A tryptophan, the second of two adjacent ones in a loop, marks this site on bacterial holo-[acyl-carrier-protein] synthase. The site also takes in arginine-rich helices and a short stretch of strand. The binder is a helical minibinder of 86 residues.

Target sequence: MSVVAVGLDFVDVGRVERMLERHGDRILRRLLTADERFYCQGMAVPARHVAARIAAKEATYKALSQGGSDRVVWWSHVEVVRDSRGRPGLRLYDRAQASAAKLGITQCLVSLTHSDTQAAAIVILLNA

Starting binder sequence: GTERAARLASQLNRALLEFQRAKRAGDERGAERALARFRELLREASRAPRESTDPEERRALERVIVLAMVRAFKDEPEFDAFLDGQ

The predicted pose of the binder on its target:
């Protein structure tokens, strides 16, 4: 098992708050999956969790691009999911899934963090 | 189909990447050219849904616009005005 690519992204929480204030429902419906929207909207400070999802989706896109994929990846094709213990994971669909498969990716790892001002995600793509 | 939306998404992403590379390199004119190209592509993407009779294409084009704006806005303050224009 080898690391194929790594992606990292930081997102300013304050900028996400402004996006949500101006365009919230439009952004959420176009860019997040239904499960992601439900999760974020249930949190005390949704902007932090939305920012973390944006960071994860961008980190995934960067990792797929670094691994040789030139395809456009819709953010709704990269879903942050949680396991039974609450740990974050990634699920890839459609073009993101096809790009990962073409590169021989068999496992995607994600780690998320945030503060009052920043959210960050690192994504590691592994082959068998 | 959604081929036009995919083409526009790719072109918008390339223009943003060109801006970022030029900015890092201190190439102010290159950054200005990339910003102008992004603006023109976004204008094209904004007009295209009104011309389309295919609902799948319209949804894809709208998604391209939102993605391009959010991607540019989150990293680059030079793009703040594009968010306000929506």
């Amino acid at each position: 098992m080898s690391v194929v690519a790594v992606g990292l992204d930081f997102v300013d929480v304050g900028r996400v708050e402004r996006m949500l204030e101006r365009h919230g429902d439009r952004i959420l419906r176009r860019l997040l999956t239904a499960d992601e929207r439900f999760y974020c909207q249930g949190m005390a400070v949704p902007a932090r969790h939305v920012a973390a999802r944006i960071a994860a989706k961008e980190a995934t896109y960067k990792a797929l691009s670094q691994g040789g994929s030139d395809r456009v990846v819709w953010w709704s094709h990269v879903e942050v999911v949680r396991d039974s213990r609450g740990r974050p994971g990634l699920r890839l669909y459609d073009r993101a899934q096809a790009s990962a498969a073409k590169l021989g990716i068999t496992q995607c790892l994600v780690s998320l963090t945030h503060s009052d001002t920043q959210a960050a995600a690192i994504v590691i793509l592994l082959n068998a | 189909g959604t081929e036009r939306a995919a083409r526009l998404a790719s072109q918008l992403n390339r223009a943003l990447l060109e801006f970022q590379r030029a900015k890092r390199a201190g190439d102010e004119r290159g950054a200005e050219r990339a910003l102008a190209r992004f603006r023109e592509l976004l204008r094209e993407a904004s007009r295209a849904p009104r011309e389309s009779t295919d609902p799948e294409e319209r949804r894809a084009l709208e998604r391209v616009i939102v993605l391009a704006m959010v991607r540019a806005f989150k990293d680059e303050p030079e793009f703040d005005a594009f968010l306000d224009g929506q």

Every structure and effect on binding here is a computed and presumably sensible guess, not a measurement. Each round makes one or more substitutions in the incumbent, the best binder so far.

Round 1 makes L67V in binder helix 3. The starting design cannot be placed reliably on the target, so Leu67 has no assignable contacts. The variant is predicted to outperform it and becomes the incumbent. Val67 rests against target Trp75, and the smaller side chain may be easier to seat in this version of the binder.

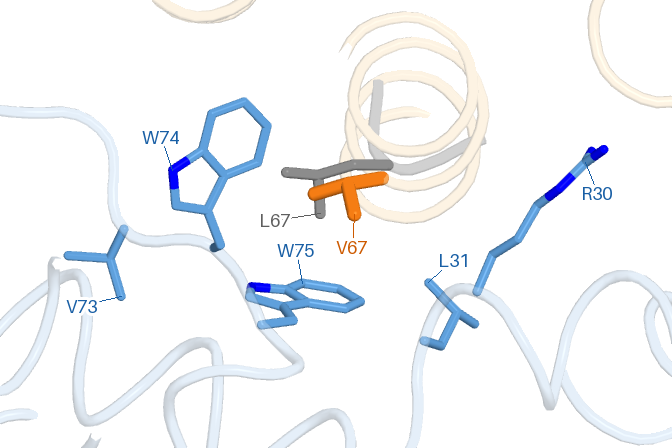
L67V, with the old side chain in gray, the new one in orange, and target residues including Val73, Trp74 and Trp75 in blue. Here and below, any dashes link polar atoms that lie close in one sampled model; the discussion ignores those that don't recur across predictions.

Round 2 makes F73Y. Binder Phe73 lies against target Arg15 and shares a backbone hydrogen bond with it. Once the substitution is made, the modelled interaction is strengthened, and it carries forward. Tyr73 keeps the backbone bond, contacts target Met19 and His23, and hydrogen-bonds to His23. The added hydroxyl probably anchors the ring.

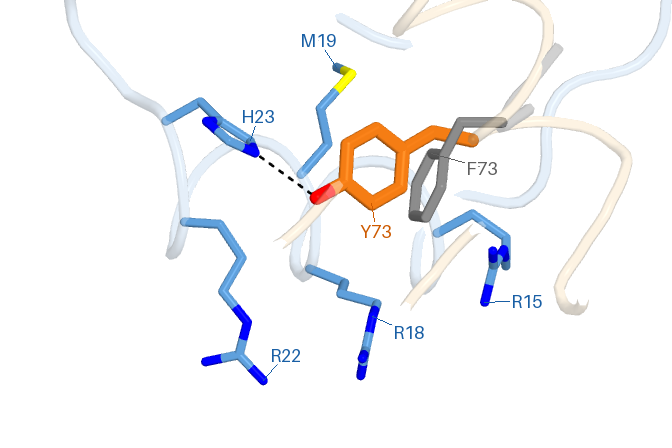
F73Y beside target Arg15, Met19 and His23.

Round 3 makes Y73N, replacing the ring that meets target Met19 and His23. This is predicted to be highly detrimental to binding, and Tyr73 stays. No dependable binding mode emerges, probably because asparagine is too small to cover the methionine and reach the histidine.

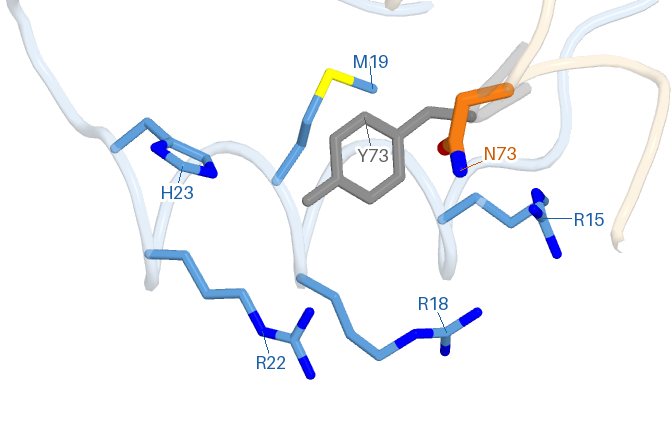
Y73N with target Arg15, Arg18, Met19 and His23.

Round 4 makes A5L/L83T. Ala5, in binder helix 1, grazes target Trp74, while Leu83, in helix 4, has a backbone hydrogen bond to target His23. The variant shows poorer predicted binding and is dropped. Leu5 leans on Trp74 and Thr83 adds a hydrogen bond to target Arg22, but binder Tyr73 loses its hold on His23. That loss may outweigh the gains, though neither substitution can be blamed alone.

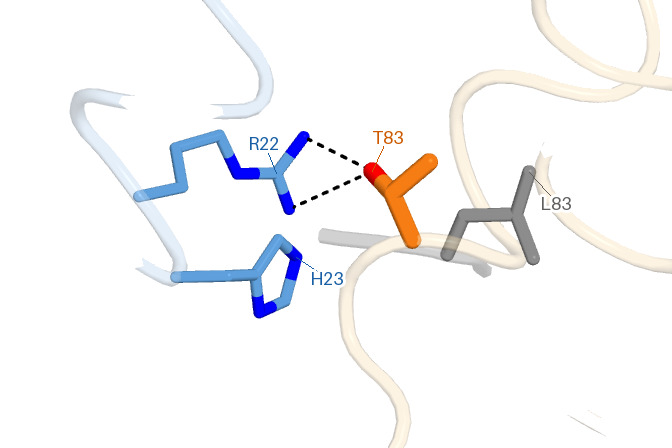
L83T near target Arg22 and His23.

Round 5 makes V70R. Binder Val70 sits among target Met19, Ile27, Ile54 and Trp75. Against the incumbent, the variant is predicted to underperform badly, so valine stays. The binder no longer has a well-defined placement, as might follow from forcing a long, charged side chain into a hydrophobic patch.

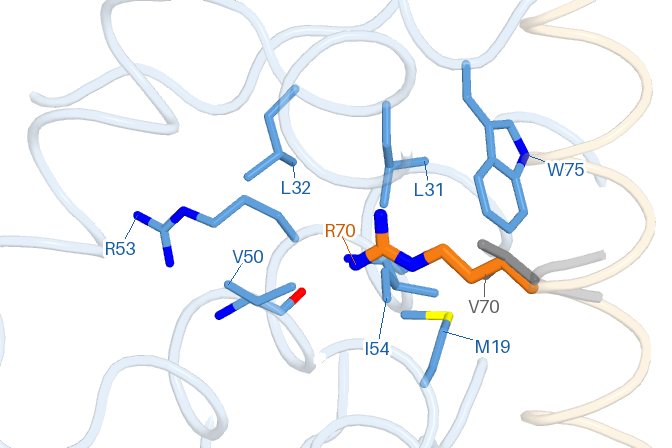
V70R laid onto the earlier design's pose, among target residues including Met19, Leu31, Ile54 and Trp75.

Round 6 makes L83G, at the binder leucine with the backbone bond to target His23. With glycine there, the computed interaction is severely undermined, and the incumbent stands. The complex cannot be modelled with confidence. Glycine can still form backbone bonds, so the cause may be a looser helix 4.

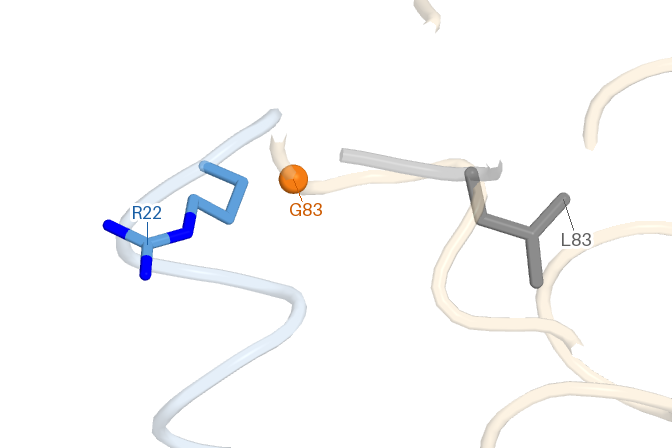
L83G laid onto the earlier design's pose, near target Arg22.

Round 7 makes E62Q in helix 3, where binder Glu62 lies along target Arg30. The substitution is predicted to be neutral for binding and is not kept. Gln62 touches the same arginine, suggesting that this contact does not need a negative charge.

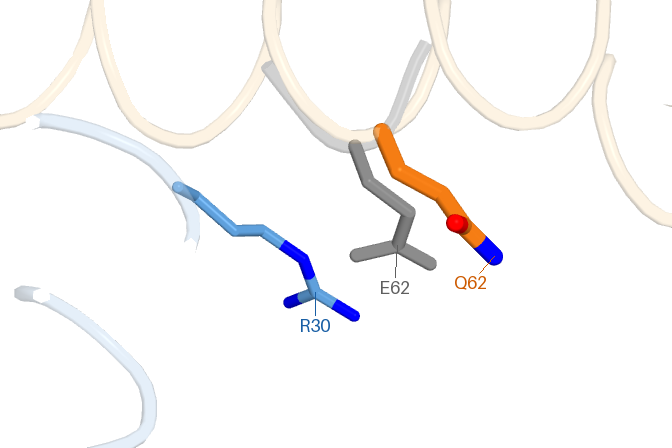
E62Q next to target Arg30.

Round 8 makes L83Y, again at the binder residue whose backbone bond goes to target His23. The variant shows weaker modelled binding and is set aside. Tyr83 retains the bond, but binder Met69 and Tyr73 both lose contact with His23. The bulky ring may disturb the fit around that histidine.

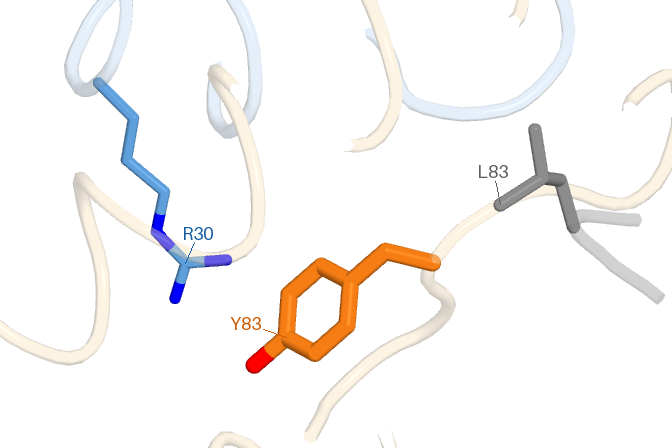
L83Y with target Arg30, the old binder laid onto the new pose.

Round 9 makes M69K/P77M. Binder Met69 rests on target His23, and Pro77, in helix 4, only brushes target Arg15. The pair is expected to fall far short of the incumbent and is discarded. No reliable placement is found. A charge near the target's arginines or a reshaped helix 4 could be responsible, but the two cannot be separated.

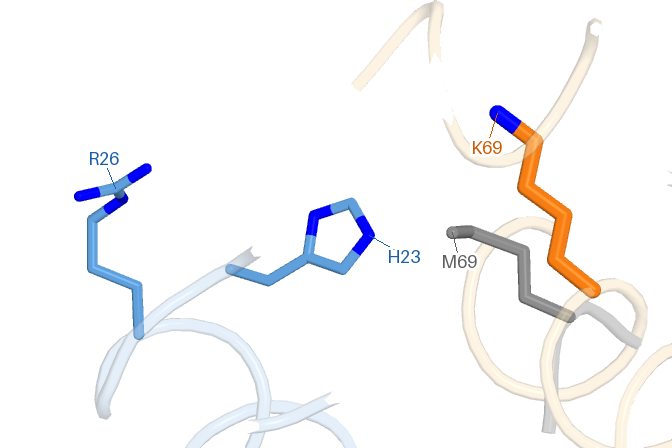
M69K beside target His23 and Arg26.

Round 10 makes R59D in helix 3, where binder Arg59 has no lasting contact with the target. Once the charge is reversed, the predicted interaction is stronger, and the variant becomes the incumbent. Asp59 has no consistent partner either, so contacts do not explain the gain. Longer-range attraction to this arginine-rich surface is one possibility.

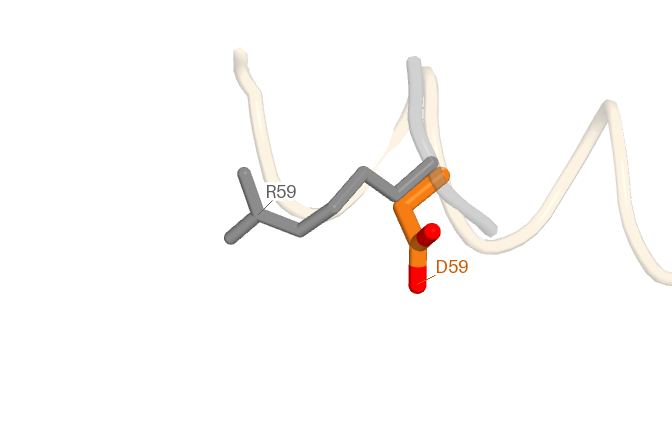
R59D, with no target residue close enough to draw.

Round 11 makes V64K, where binder Val64 presses against target Trp74. It is predicted to be very damaging to binding and is rejected. Lys64 still touches Trp74, and binder Asp59 gains a salt bridge to target Arg30, but binder Arg63 also comes close to that arginine. Repulsion between them, and the cost of a charge at a hydrophobic contact, may account for the drop.

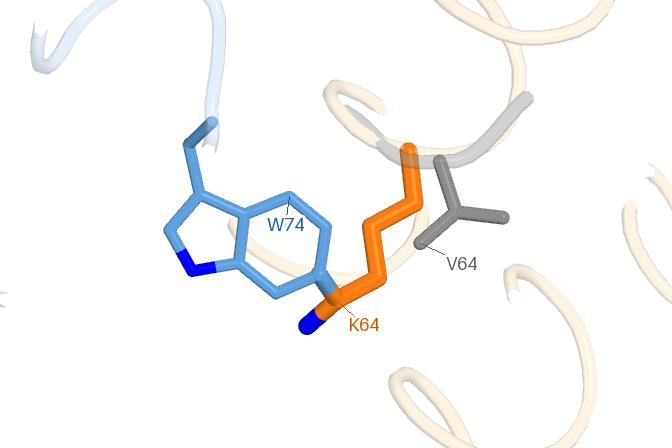
V64K against target Trp74.

Round 12 makes P49R/R63N. Pro49, in binder helix 2, has no regular target contact, while binder Arg63 skims target Arg30, Trp74 and Ser76. The variant shows better predicted binding, and both substitutions carry forward. Arg49 finds no stable partner. Asn63 hydrogen-bonds to the backbone of target Val73 and lies against Trp74, and binder Asp59 forms a salt bridge with Arg30. Removing a positive charge near Arg30 plausibly helps, although neither substitution is tested alone.

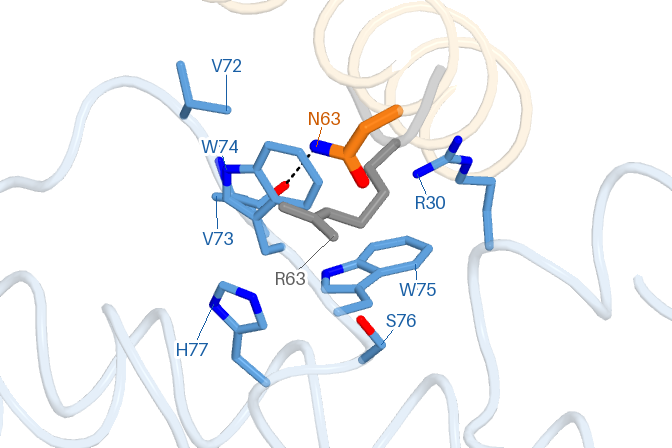
R63N with target Arg30 and the stretch from Val72 to His77.

Round 13 makes E76N in a binder loop, where Glu76 just reaches target Arg15. In predicted standing the variant matches the incumbent, which is retained. Asn76 makes the same glancing contact, so the position seems peripheral.

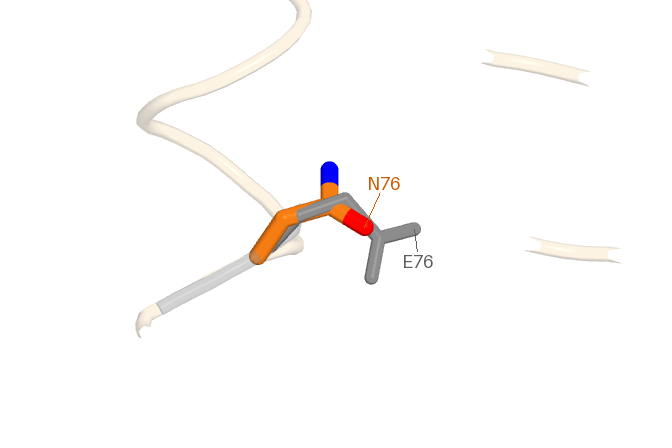
E76N, with no target residue near enough to show.

Round 14 makes A9V/R71L. Binder Ala9 lightly touches target Val72, while binder Arg71 contacts target Glu58 and Trp75 and forms a salt bridge with the glutamate. With both changes made, the modelled interaction is undermined, and neither is kept. Val9 meets target Val73, and Leu71 keeps Trp75 but loses Glu58. The missing salt bridge is a likely cause, though Val9 may contribute.

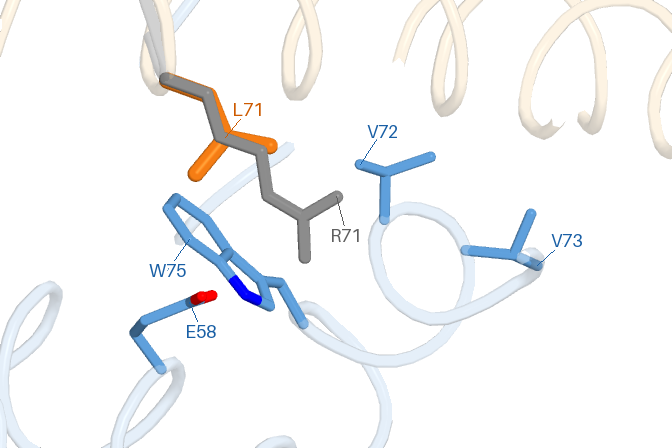
R71L near target Glu58, Val72, Val73 and Trp75.

Round 15 makes V67L, restoring the starting residue where binder Val67 touches target Trp75. Applied to this binder, it is predicted to be beneficial and carries forward. Leu67 spans target Trp74 and Trp75, and binder Ala9 settles against target Val72 and Trp74. Since round 1 favors the reverse change, the preferred size apparently depends on context: the intervening substitutions may let leucine use its extra reach.

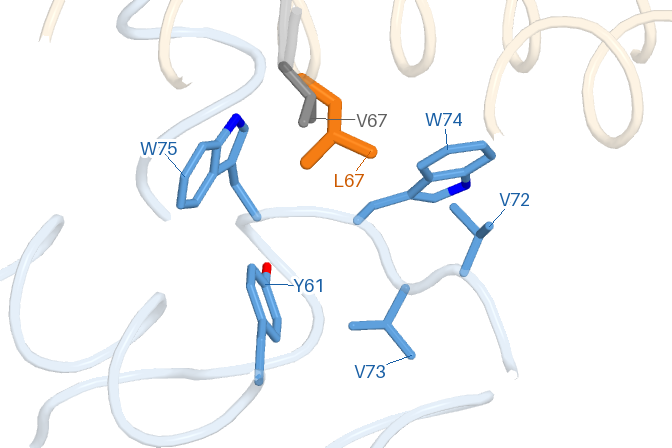
V67L beside target Tyr61, Trp74 and Trp75.

Round 16 makes L67E, replacing the leucine that lies across both target tryptophans. The variant shows poorer computed binding, so Leu67 stays. Glu67 still touches both, adds target Leu31 and hydrogen-bonds to the backbone of Trp75. Taking a carboxylate out of water probably costs more than these contacts return.

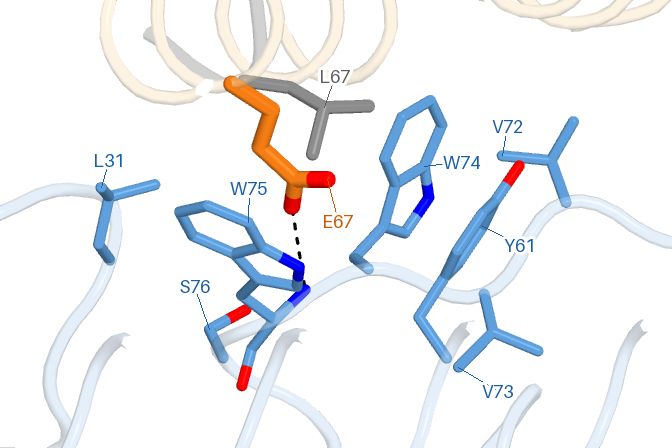
L67E with target Leu31, Trp74 and Trp75.

Round 17 makes Y73W. Binder Tyr73 now lies against target Arg18, Met19 and His23, hydrogen-bonding to His23 and keeping its backbone bond with target Arg15. The variant is predicted to trail the incumbent by a wide margin and is dropped. Trp73 contacts Arg15, Arg18 and Met19 but not His23, while binder Val70 loses target Ile54 and binder Lys74 loses target Val11. The larger ring lacks the hydroxyl and may also shift helix 3.

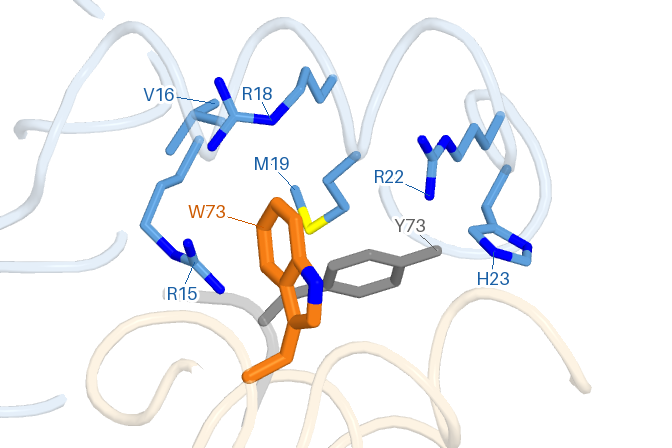
Y73W among target Arg15, Arg18, Met19 and His23.

Round 18 makes D80S in helix 4, where binder Asp80 forms salt bridges with target Arg15 and Arg18. Once serine is in place, the predicted interaction is weakened, and Asp80 stays. Ser80 holds no persistent target contact, presumably because it is too short and lacks the charge to engage the arginines.

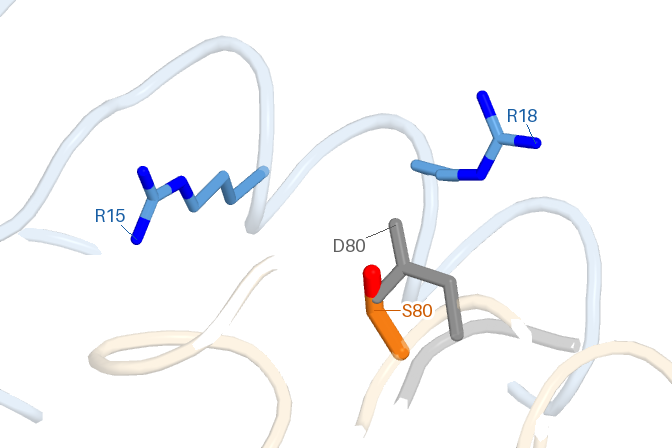
D80S near target Arg15 and Arg18.

The best design overall is the incumbent from round 15, with a confidently modelled interface and far better predicted binding than the start. It carries P49R/R59D/R63N/F73Y, with position 67 back at leucine.

Final binder sequence: GTERAARLASQLNRALLEFQRAKRAGDERGAERALARFRELLREASRARRESTDPEERDALENVIVLAMVRAYKDEPEFDAFLDGQ

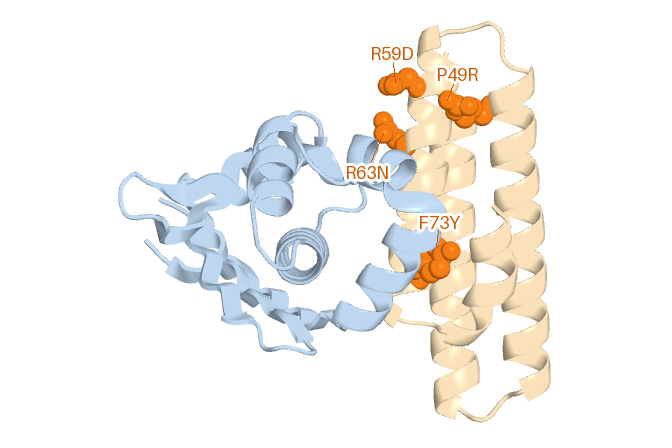
The whole final complex, with the target in pale blue, the binder in pale orange and side chains that differ from the start as orange spheres.

The predictions favor a binder whose helix 3 presents a hydrophobic face to this target: Val64 on target Trp74, Leu67 across Trp74 and Trp75, and Val70 among Met19, Ile27, Ile54 and Trp75. The charged residues tried at these positions all fare worse, while the choice between valine and leucine at 67 depends on the rest of the binder. Binder position 73 does best with tyrosine, which covers target Met19 and hydrogen-bonds to His23; phenylalanine, asparagine and tryptophan all fall short.

Around that core, the predictions favor complementary charge. Binder Asp59, Glu62, Asp80 and Asp84 face the target's arginines, with neutral Asn63 beside target Arg30. Binder Arg71 and Lys74 pair with target Glu58, and Lys74 also with target Asp9. Binder positions 62 and 76 tolerate an amide. Changes to avoid are removing the acid at 80, replacing Leu83 with glycine or tyrosine and, less certainly, giving up Arg71 or placing a positive charge near target Arg30.